Interviewer: The target is the UPF0235 protein FHY64_10160 from Rhodobacterales, with this sequence: MPDLSHLAEPGTEIAVRVTPKASRARIELADDGTVKVWVTVSPEGGKANDAVIRQLAKALGVPKTALTLVRGAASRDKVVRLDHSTWRRR

The starting antibody Fv is numbered sequentially along each chain, with H: marking heavy-chain residues and L: light-chain residues: VH: EVQLVQSGAEVKKPGESLKISCKGSGYYVTNIQIAWVRQMPGKGLEWMGMIFPYKGDTRYSPSFQGQVTISADKSITTAYLQWSSLKASDTAMYYCARVVPVFGNKFDYWGQGTLVTVSS VL: DIVMTQTPLSSPVTLGQPASISCRSSQSLVNSEGDTHLSWLQQRPGQPPRLLIYKVSNRYSGVPDRFSGSGAGTDFTLKISRVEAEDVGVYYCMQTLQTPYTFGGGTKVEIK

Modelled complex:
Amino acid sequence: MPDLSHLAEPGTEIAVRVTPKASRARIELADDGTVKVWVTVSPEGGKANDAVIRQLAKALGVPKTALTLVRGAASRDKVVRLDHSTWRRR
Amino acid sequence: EVQLVQSGAEVKKPGESLKISCKGSGYYVTNIQIAWVRQMPGKGLEWMGMIFPYKGDTRYSPSFQGQVTISADKSITTAYLQWSSLKASDTAMYYCARVVPVFGNKFDYWGQGTLVTVSS
Amino acid sequence: DIVMTQTPLSSPVTLGQPASISCRSSQSLVNSEGDTHLSWLQQRPGQPPRLLIYKVSNRYSGVPDRFSGSGAGTDFTLKISRVEAEDVGVYYCMQTLQTPYTFGGGTKVEIK
């Protein structure tokens, strides 16, 4: 699991390229800046989106509830926003 | 709102150095690249190169390799285009653009342009 | 380098009539995953370029629906269904499949 916590600034967005139906789950930051996410599930039924959010949250070191899929729900190209942490308001 | 704000117009003489800037602000995608695009007077667009600020990786068009230096300071979200010795043929409008490395590497925000005039 | 060829160079159009701009690439713009890396830009007089269309046919946010893109492989088209005065400017196709990224020579749309 790569450490992508340096990207975890609240209110920022992360561009993600997804490969569904991979043999194993993984995530990497490519030299061109693409955050590549491989998920083992099919793209159907929103399961790929949930898997992407879980993988990204783990790599960023944030709870998955801090992440919102803001573009590309039906696409391999996605934008995910790191919302302002609600734990800071409490 | 995402914005790319470029430094002001420049009037220079041949042989002088120059460094122009492109400052990003707003709802910033952190894993983006910044590209520089030249437009000579009355001509089309030419991609000069780009930088991924987080890793410092640069790519240059072969036409501009060795002619300019592209750099970034990620702490102030600013990219730079730099000449060590300007030529009259460098007279052009220079744009920066944000490149999102998904959605076909889309160039979704553009700076207002920096006019560089090089004359004796 | 991928060469991008646009036609026509100039497209004078009667207000309210359609305009069609062609772009041809010297090689396929399809990547190994089946995505096609072709964008269209608009540059109004005295303004920076702005993104109209990405991945052949996807309108960027805020772009009116009178703009549409189509094509496959090496042949692409931008259409304006009813040209308005604000559509005057130069239109560029652009490939972003591989560096160096390259533009078409531009098509000037003007009202006659």

Designer: All structures and effects on binding here are computed estimates, and none has been tested by experiment.

Interviewer: Estimate whether tryptophan in place of H:Thr30 improves, impairs or maintains binding.

Designer: It likely maintains predicted binding, so the start remains the running best. In CDR-H1, the threonine rests against target Thr12 and forms a backbone-to-backbone hydrogen bond with target Glu13. Tryptophan gives these up to reach target Leu7 and Glu9. Meanwhile, H:Tyr28 picks up target Thr12, and H:Tyr27 loses its contacts. The gains and losses seem to cancel.

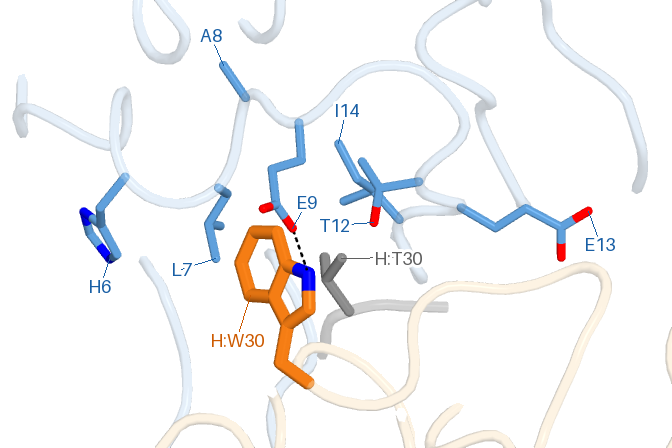
Tryptophan in place of H:Thr30 near target Leu7, Glu9, Thr12 and Glu13, with the old side chain gray, the new one orange and target residues blue. These views use one predicted model apiece and draw its polar contacts as dashes; the description keeps to bonds found in a majority of the models.

Interviewer: True or false: aspartate in place of H:Asn31 strengthens binding.

Designer: False; predicted binding gets far weaker. This CDR-H1 asparagine lies against target Ile14 and Ala15 and hydrogen-bonds to the target backbone at Ala15 and Gly33. The variant has no reliable pose, so its contacts are unknown. Aspartate is similar in shape, but it probably suffers from losing the amide's hydrogen-bond donor and putting a charge against the backbone.

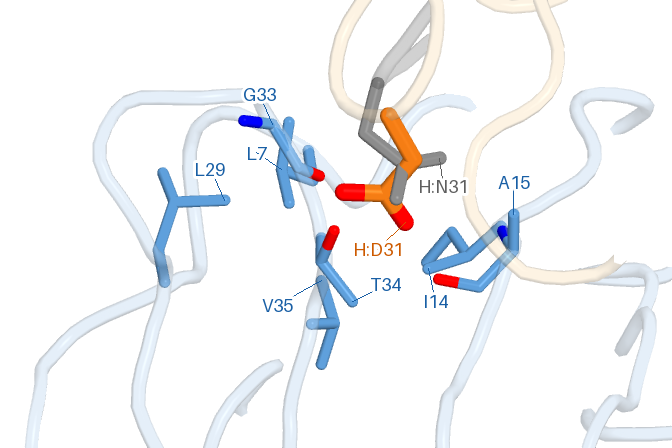
Aspartate in place of H:Asn31, laid onto the earlier design's pose, near target Ile14, Ala15 and Gly33.

Interviewer: Assess whether aspartate in place of H:Tyr27 damages binding.

Designer: It doesn't; modelled binding is stable, and the running best stands. The CDR-H1 tyrosine touches target Gly11, Glu13 and Arg81, whereas aspartate makes no lasting contact. Elsewhere, H:Gln33 and H:Asp57 settle against target Asp32 and Asp31 respectively, while H:Pro101 leaves target Ala15. The ring's contacts appear dispensable.

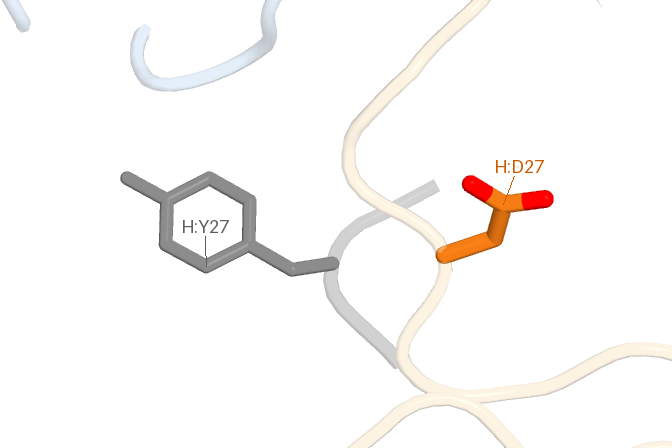
Aspartate in place of H:Tyr27, with the old binder laid onto the new pose and no target residue near enough to draw.

Interviewer: Does threonine in place of H:Val102 tend to improve or spoil binding?

Designer: It tends to spoil it in the predictions. This CDR-H3 valine nestles among target Ala15, Val16, Arg17 and Asp77. Threonine keeps all but Asp77, and H:Tyr27 and H:Val29 also lose some packing. Since the swap trades a methyl for a hydroxyl at nearly equal size, the site probably prefers a nonpolar group.

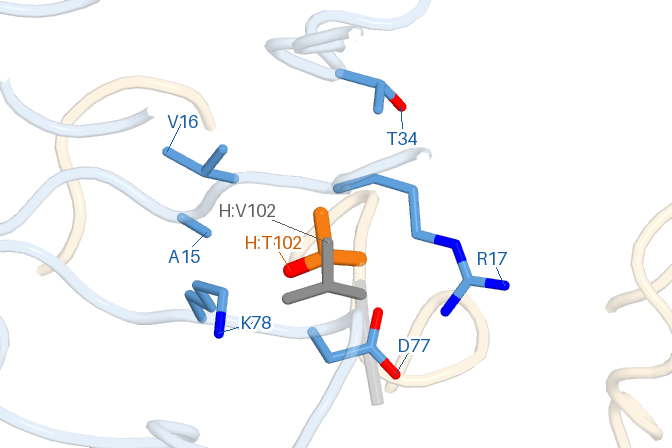
Threonine in place of H:Val102, near target Ala15, Val16, Arg17 and Asp77.

Interviewer: True or false: relative to the running best, tyrosine in place of H:Gln33 would favor binding.

Designer: False; it is predicted to disfavor binding heavily. The CDR-H1 glutamine hydrogen-bonds to the backbone of Asp32 in a target loop. With tyrosine, the antibody cannot be placed with confidence. A bulky, rigid ring may be unable to fit where the flexible amide reaches.

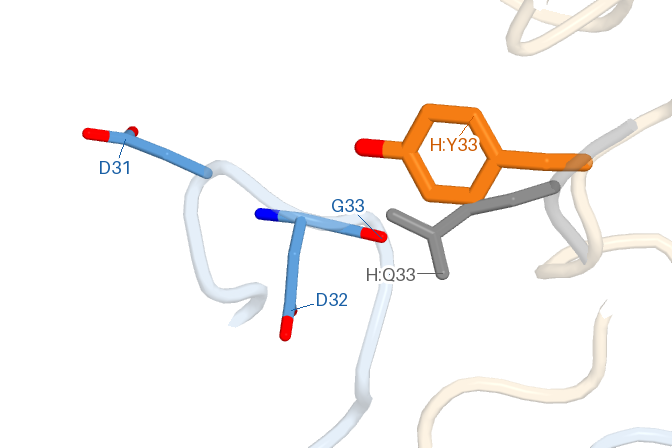
Tyrosine in place of H:Gln33, with target Asp31, Asp32 and Gly33.

Interviewer: Estimate what asparagine in place of H:Thr30 does to binding.

Designer: It is expected to maintain it, so threonine stays. Asparagine preserves the threonine's contacts and adds hydrogen bonds to target Thr12 and the backbone of target Leu7. However, H:Asn31 and H:Pro101 lose packing against target Ile14 and Ala15 respectively. The new bonds may only repay those losses and the cost of taking an amide out of water.

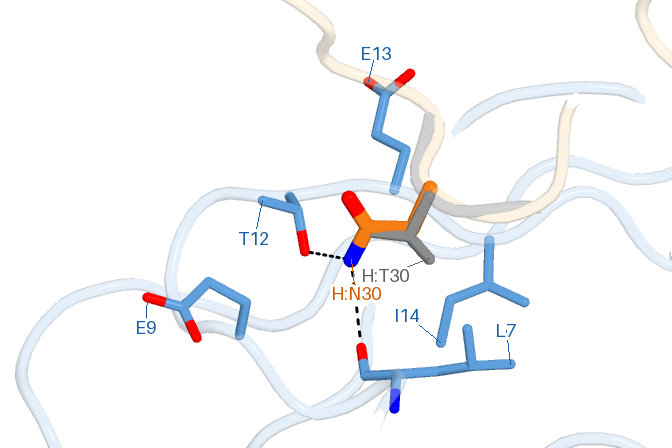
Asparagine in place of H:Thr30, near target Leu7, Thr12 and Glu13.

Interviewer: True or false: glutamate in place of H:Tyr54 strengthens binding.

Designer: False; computed binding is essentially unchanged, and the swap is not kept. The CDR-H2 tyrosine leans on the target's helical His6 and Leu7 and bonds to the His6 backbone. Glutamate loses Leu7 but still touches and hydrogen-bonds to His6. Alongside small packing gains elsewhere, H:Tyr27 again loses its contacts. An aromatic ring seems optional here.

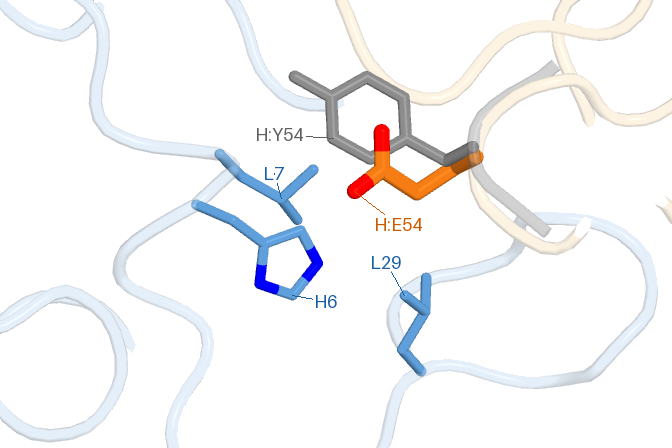
Glutamate in place of H:Tyr54, near target His6, Leu7 and Leu29.

Interviewer: Assess whether tyrosine in place of L:Lys55 damages binding.

Designer: It doesn't; predicted binding improves, and this variant becomes the running best. The CDR-L2 lysine forms a salt bridge with target Asp77 but also sits near the positive target Arg17. Tyrosine hydrogen-bonds to Asp77 and lies against it. The gain plausibly comes from holding the aspartate without repelling the arginine.

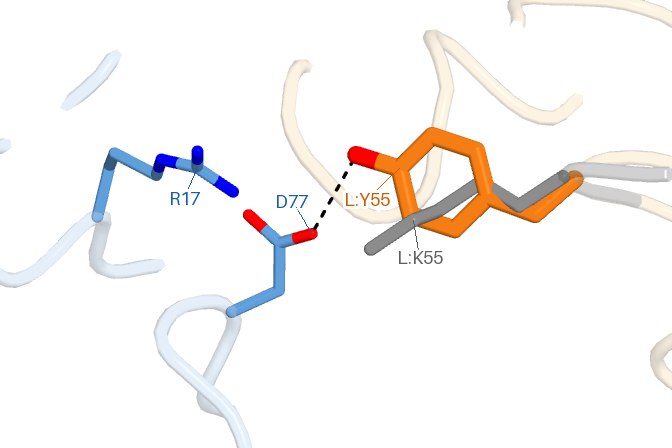
Tyrosine in place of L:Lys55, near target Arg17 and Asp77.

Interviewer: Does threonine in place of L:Asp35 tend to improve or spoil binding?

Designer: It seems to do neither in the predictions, so aspartate stays. This CDR-L1 residue pairs with target Arg17 while sitting near the negative target Asp77. Threonine only grazes Arg17, and H:Phe103 loses contact with target Lys78. Removing an attraction and a repulsion together may leave the balance even.

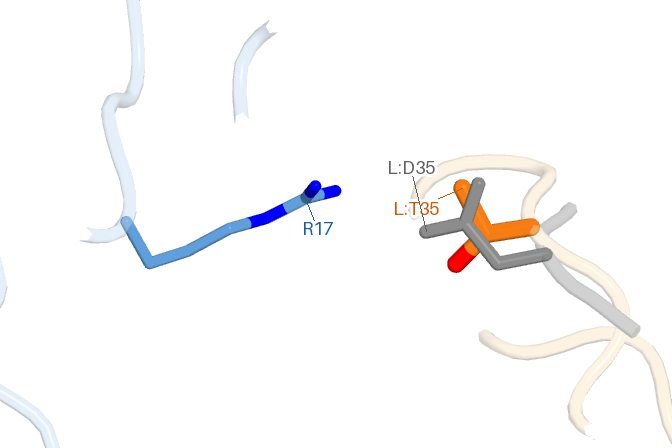
Threonine in place of L:Asp35, near target Arg17.

Interviewer: True or false: relative to the running best, glutamate in place of H:Val29 would favor binding.

Designer: False; it is expected to disfavor binding. The CDR-H1 valine rests on target Glu13. Glutamate keeps that contact but brings negative charges together, which is the likely cost.

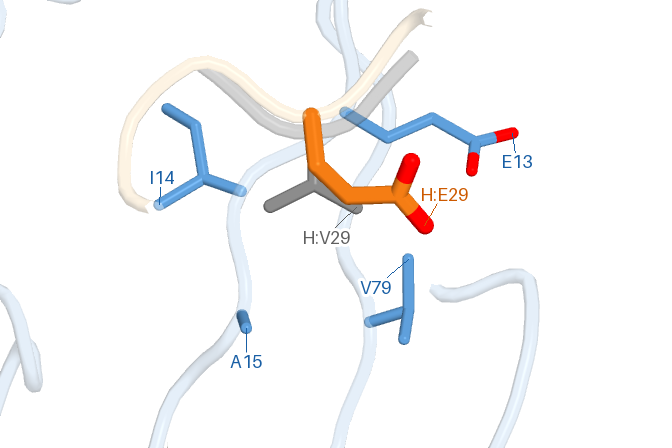
Glutamate in place of H:Val29, near target Glu13, Ile14 and Ala15.

Interviewer: Estimate whether histidine in place of H:Val102 improves, impairs or maintains binding.

Designer: It is predicted to impair it severely. In the running best, valine fits against target Ala15, Arg17 and Asp77, while the histidine variant gives no trustworthy pose. Taken with the threonine result, this suggests a snug site that dislikes polarity and tolerates a larger polar ring even less.

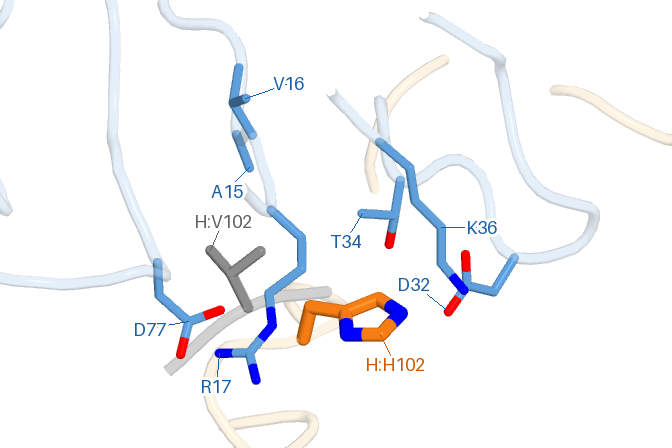
Histidine in place of H:Val102, with target Ala15, Val16, Arg17 and Asp77.

Interviewer: True or false: tyrosine in place of H:Lys55, on the heavy chain this time, strengthens binding.

Designer: False; modelled binding gets much weaker. This CDR-H2 lysine lies along target Leu29 and forms a salt bridge with target Asp31. Tyrosine keeps Leu29 and reaches target His6, but forfeits the bridge. Unlike the light-chain lysine, this one has no evident repulsion to relieve, so its charge is probably worth more than the added packing.

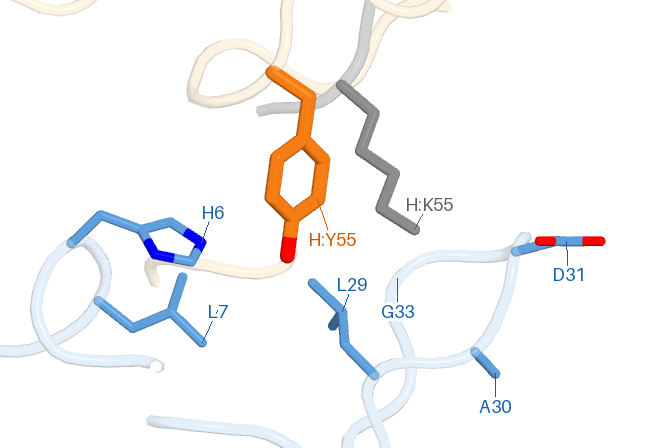
Tyrosine in place of H:Lys55, near target His6, Leu29 and Asp31.

Interviewer: Assess whether valine in place of H:Thr30 damages binding.

Designer: It doesn't; computed binding improves, and the swap joins L:Tyr55 in the running best. Valine retains the contact with target Thr12 and the backbone bond to target Glu13, and adds packing against target Leu7. Tryptophan reaches that leucine but loses the backbone bond, while asparagine offers it a polar group. Valine may succeed by adding nonpolar contact while keeping threonine's shape.

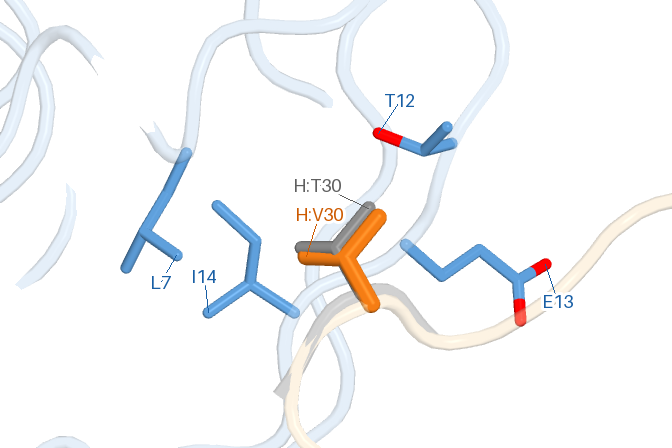
Valine in place of H:Thr30, near target Leu7, Thr12 and Glu13.

Interviewer: Does glutamine in place of H:Tyr27 tend to improve or spoil binding?

Designer: It tends to improve predicted binding, and this variant becomes the running best. By now the tyrosine touches only target Gly11, and glutamine has no stable target contact. H:Asp57 gains contact with target Asp31, while H:Val29 loses target Ala15. These shifts don't explain the improvement.

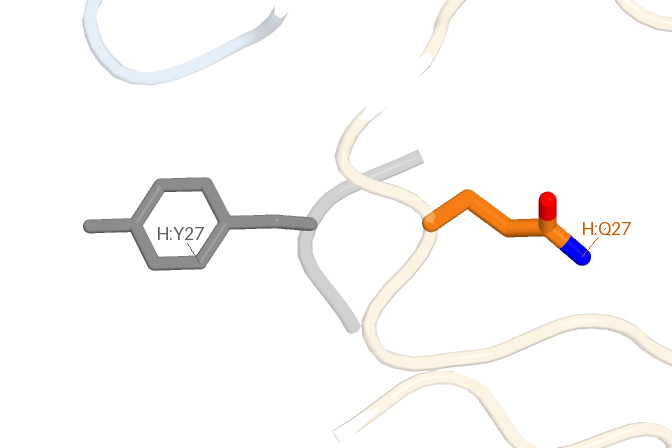
Glutamine in place of H:Tyr27, with the old binder laid onto the new pose and no target residue near enough to draw.

Interviewer: True or false: relative to the running best, leucine in place of H:Val100 would favor binding.

Designer: False; binding is expected to be about the same, so valine stays. This CDR-H3 residue merely brushes target Ala15, and leucine adds only a glancing touch on target Arg71. H:Pro101 gains some packing, while H:Lys55 and H:Asp57 each give up a contact. The position appears peripheral.

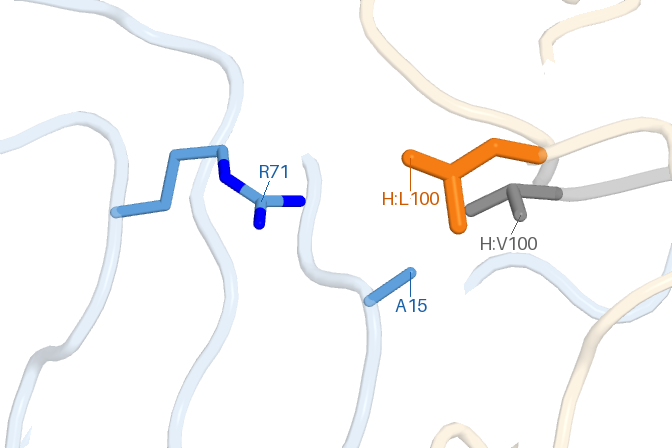
Leucine in place of H:Val100, near target Ala15 and Arg71.

Interviewer: Estimate what glutamate in place of H:Val29 does to the current running best.

Designer: It likely impairs predicted binding here too. Like valine, it touches target Glu13, and this time it also forms a salt bridge with target Arg71. But the like charges remain close, and H:Lys55 loses its hold on target Leu29. The new bridge apparently cannot compensate.

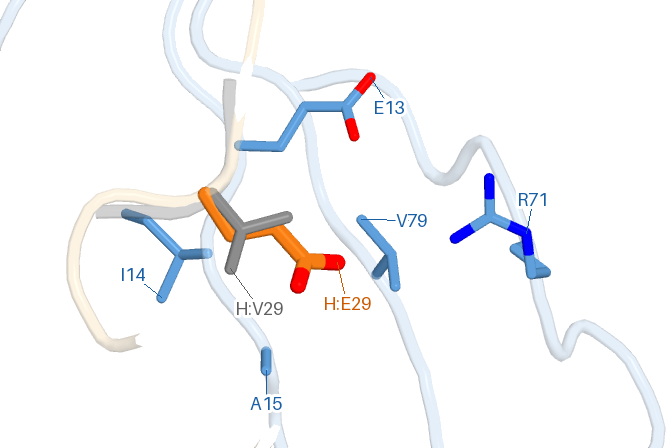
Glutamate in place of H:Val29, near target Glu13, Ala15 and Arg71.

Interviewer: True or false: aspartate in place of H:Lys55 strengthens binding.

Designer: False; modelled binding gets weaker. Lysine lies against target Leu29, bonds to its backbone and pairs with target Asp31. The short, negative aspartate loses all of this and scarcely reaches Asp31, and H:Gln33 loses its bond to target Asp32. As with tyrosine, the result suggests that this acidic loop prefers a long, positive partner.

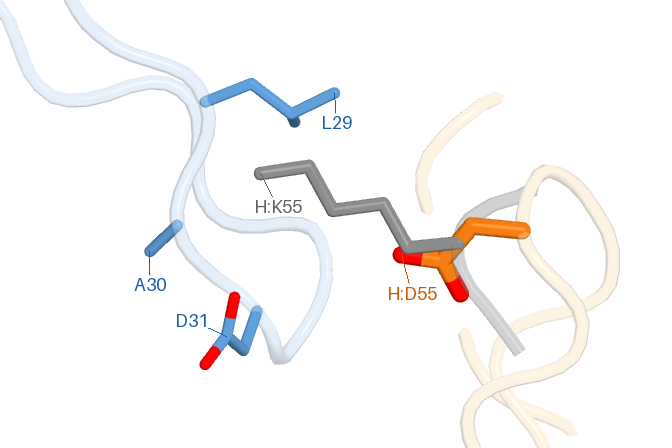
Aspartate in place of H:Lys55, near target Leu29, Ala30 and Asp31.

Interviewer: Which variant is best overall?

Designer: The one combining L:Tyr55, H:Val30 and H:Gln27. It is predicted to bind far better than the start, and its interface is modelled with confidence. Its sequence is: VH: EVQLVQSGAEVKKPGESLKISCKGSGQYVVNIQIAWVRQMPGKGLEWMGMIFPYKGDTRYSPSFQGQVTISADKSITTAYLQWSSLKASDTAMYYCARVVPVFGNKFDYWGQGTLVTVSS VL: DIVMTQTPLSSPVTLGQPASISCRSSQSLVNSEGDTHLSWLQQRPGQPPRLLIYYVSNRYSGVPDRFSGSGAGTDFTLKISRVEAEDVGVYYCMQTLQTPYTFGGGTKVEIK

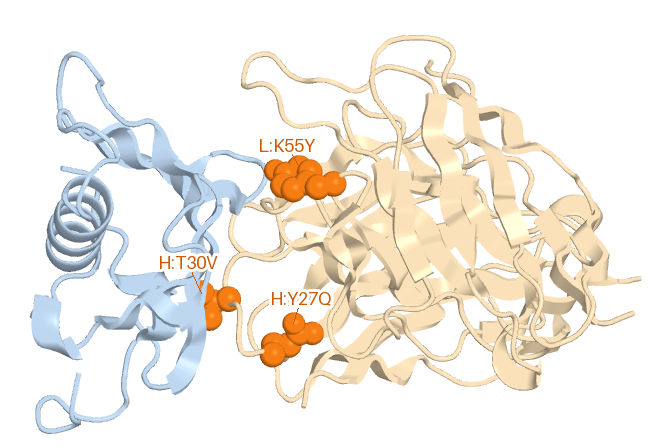
The whole final complex, with the target pale blue, the binder pale orange and the side chains that differ from the start as orange spheres.

Interviewer: What does this target want from a binder?

Designer: The predictions favor heavy-chain loops that grip the target's backbone and fit closely against its strands. In CDR-H1, that means amides at H:Asn31 and H:Gln33, with compact nonpolar side chains at H:Val29 and H:Val30. In CDR-H3, it means a small nonpolar residue at H:Val102. Its neighbors H:Pro101 and H:Phe103 pack against the target and make backbone hydrogen bonds to its Thr34 and Asp77, though no variant tests them.

For charge, the predictions favor positive H:Lys55 beside target Asp31, but neutral, hydrogen-bonding L:Tyr55 where target Asp77 adjoins Arg17. L:Glu33 and L:Asp35 both pair with that arginine, though the aspartate seems replaceable. H:Gln27 is favored for no clear reason.

The swaps they disfavor put an acid in place of H:Val29 or H:Asn31, a bulky ring in place of H:Gln33, or a polar residue in place of H:Val102, or take the positive charge from H:Lys55.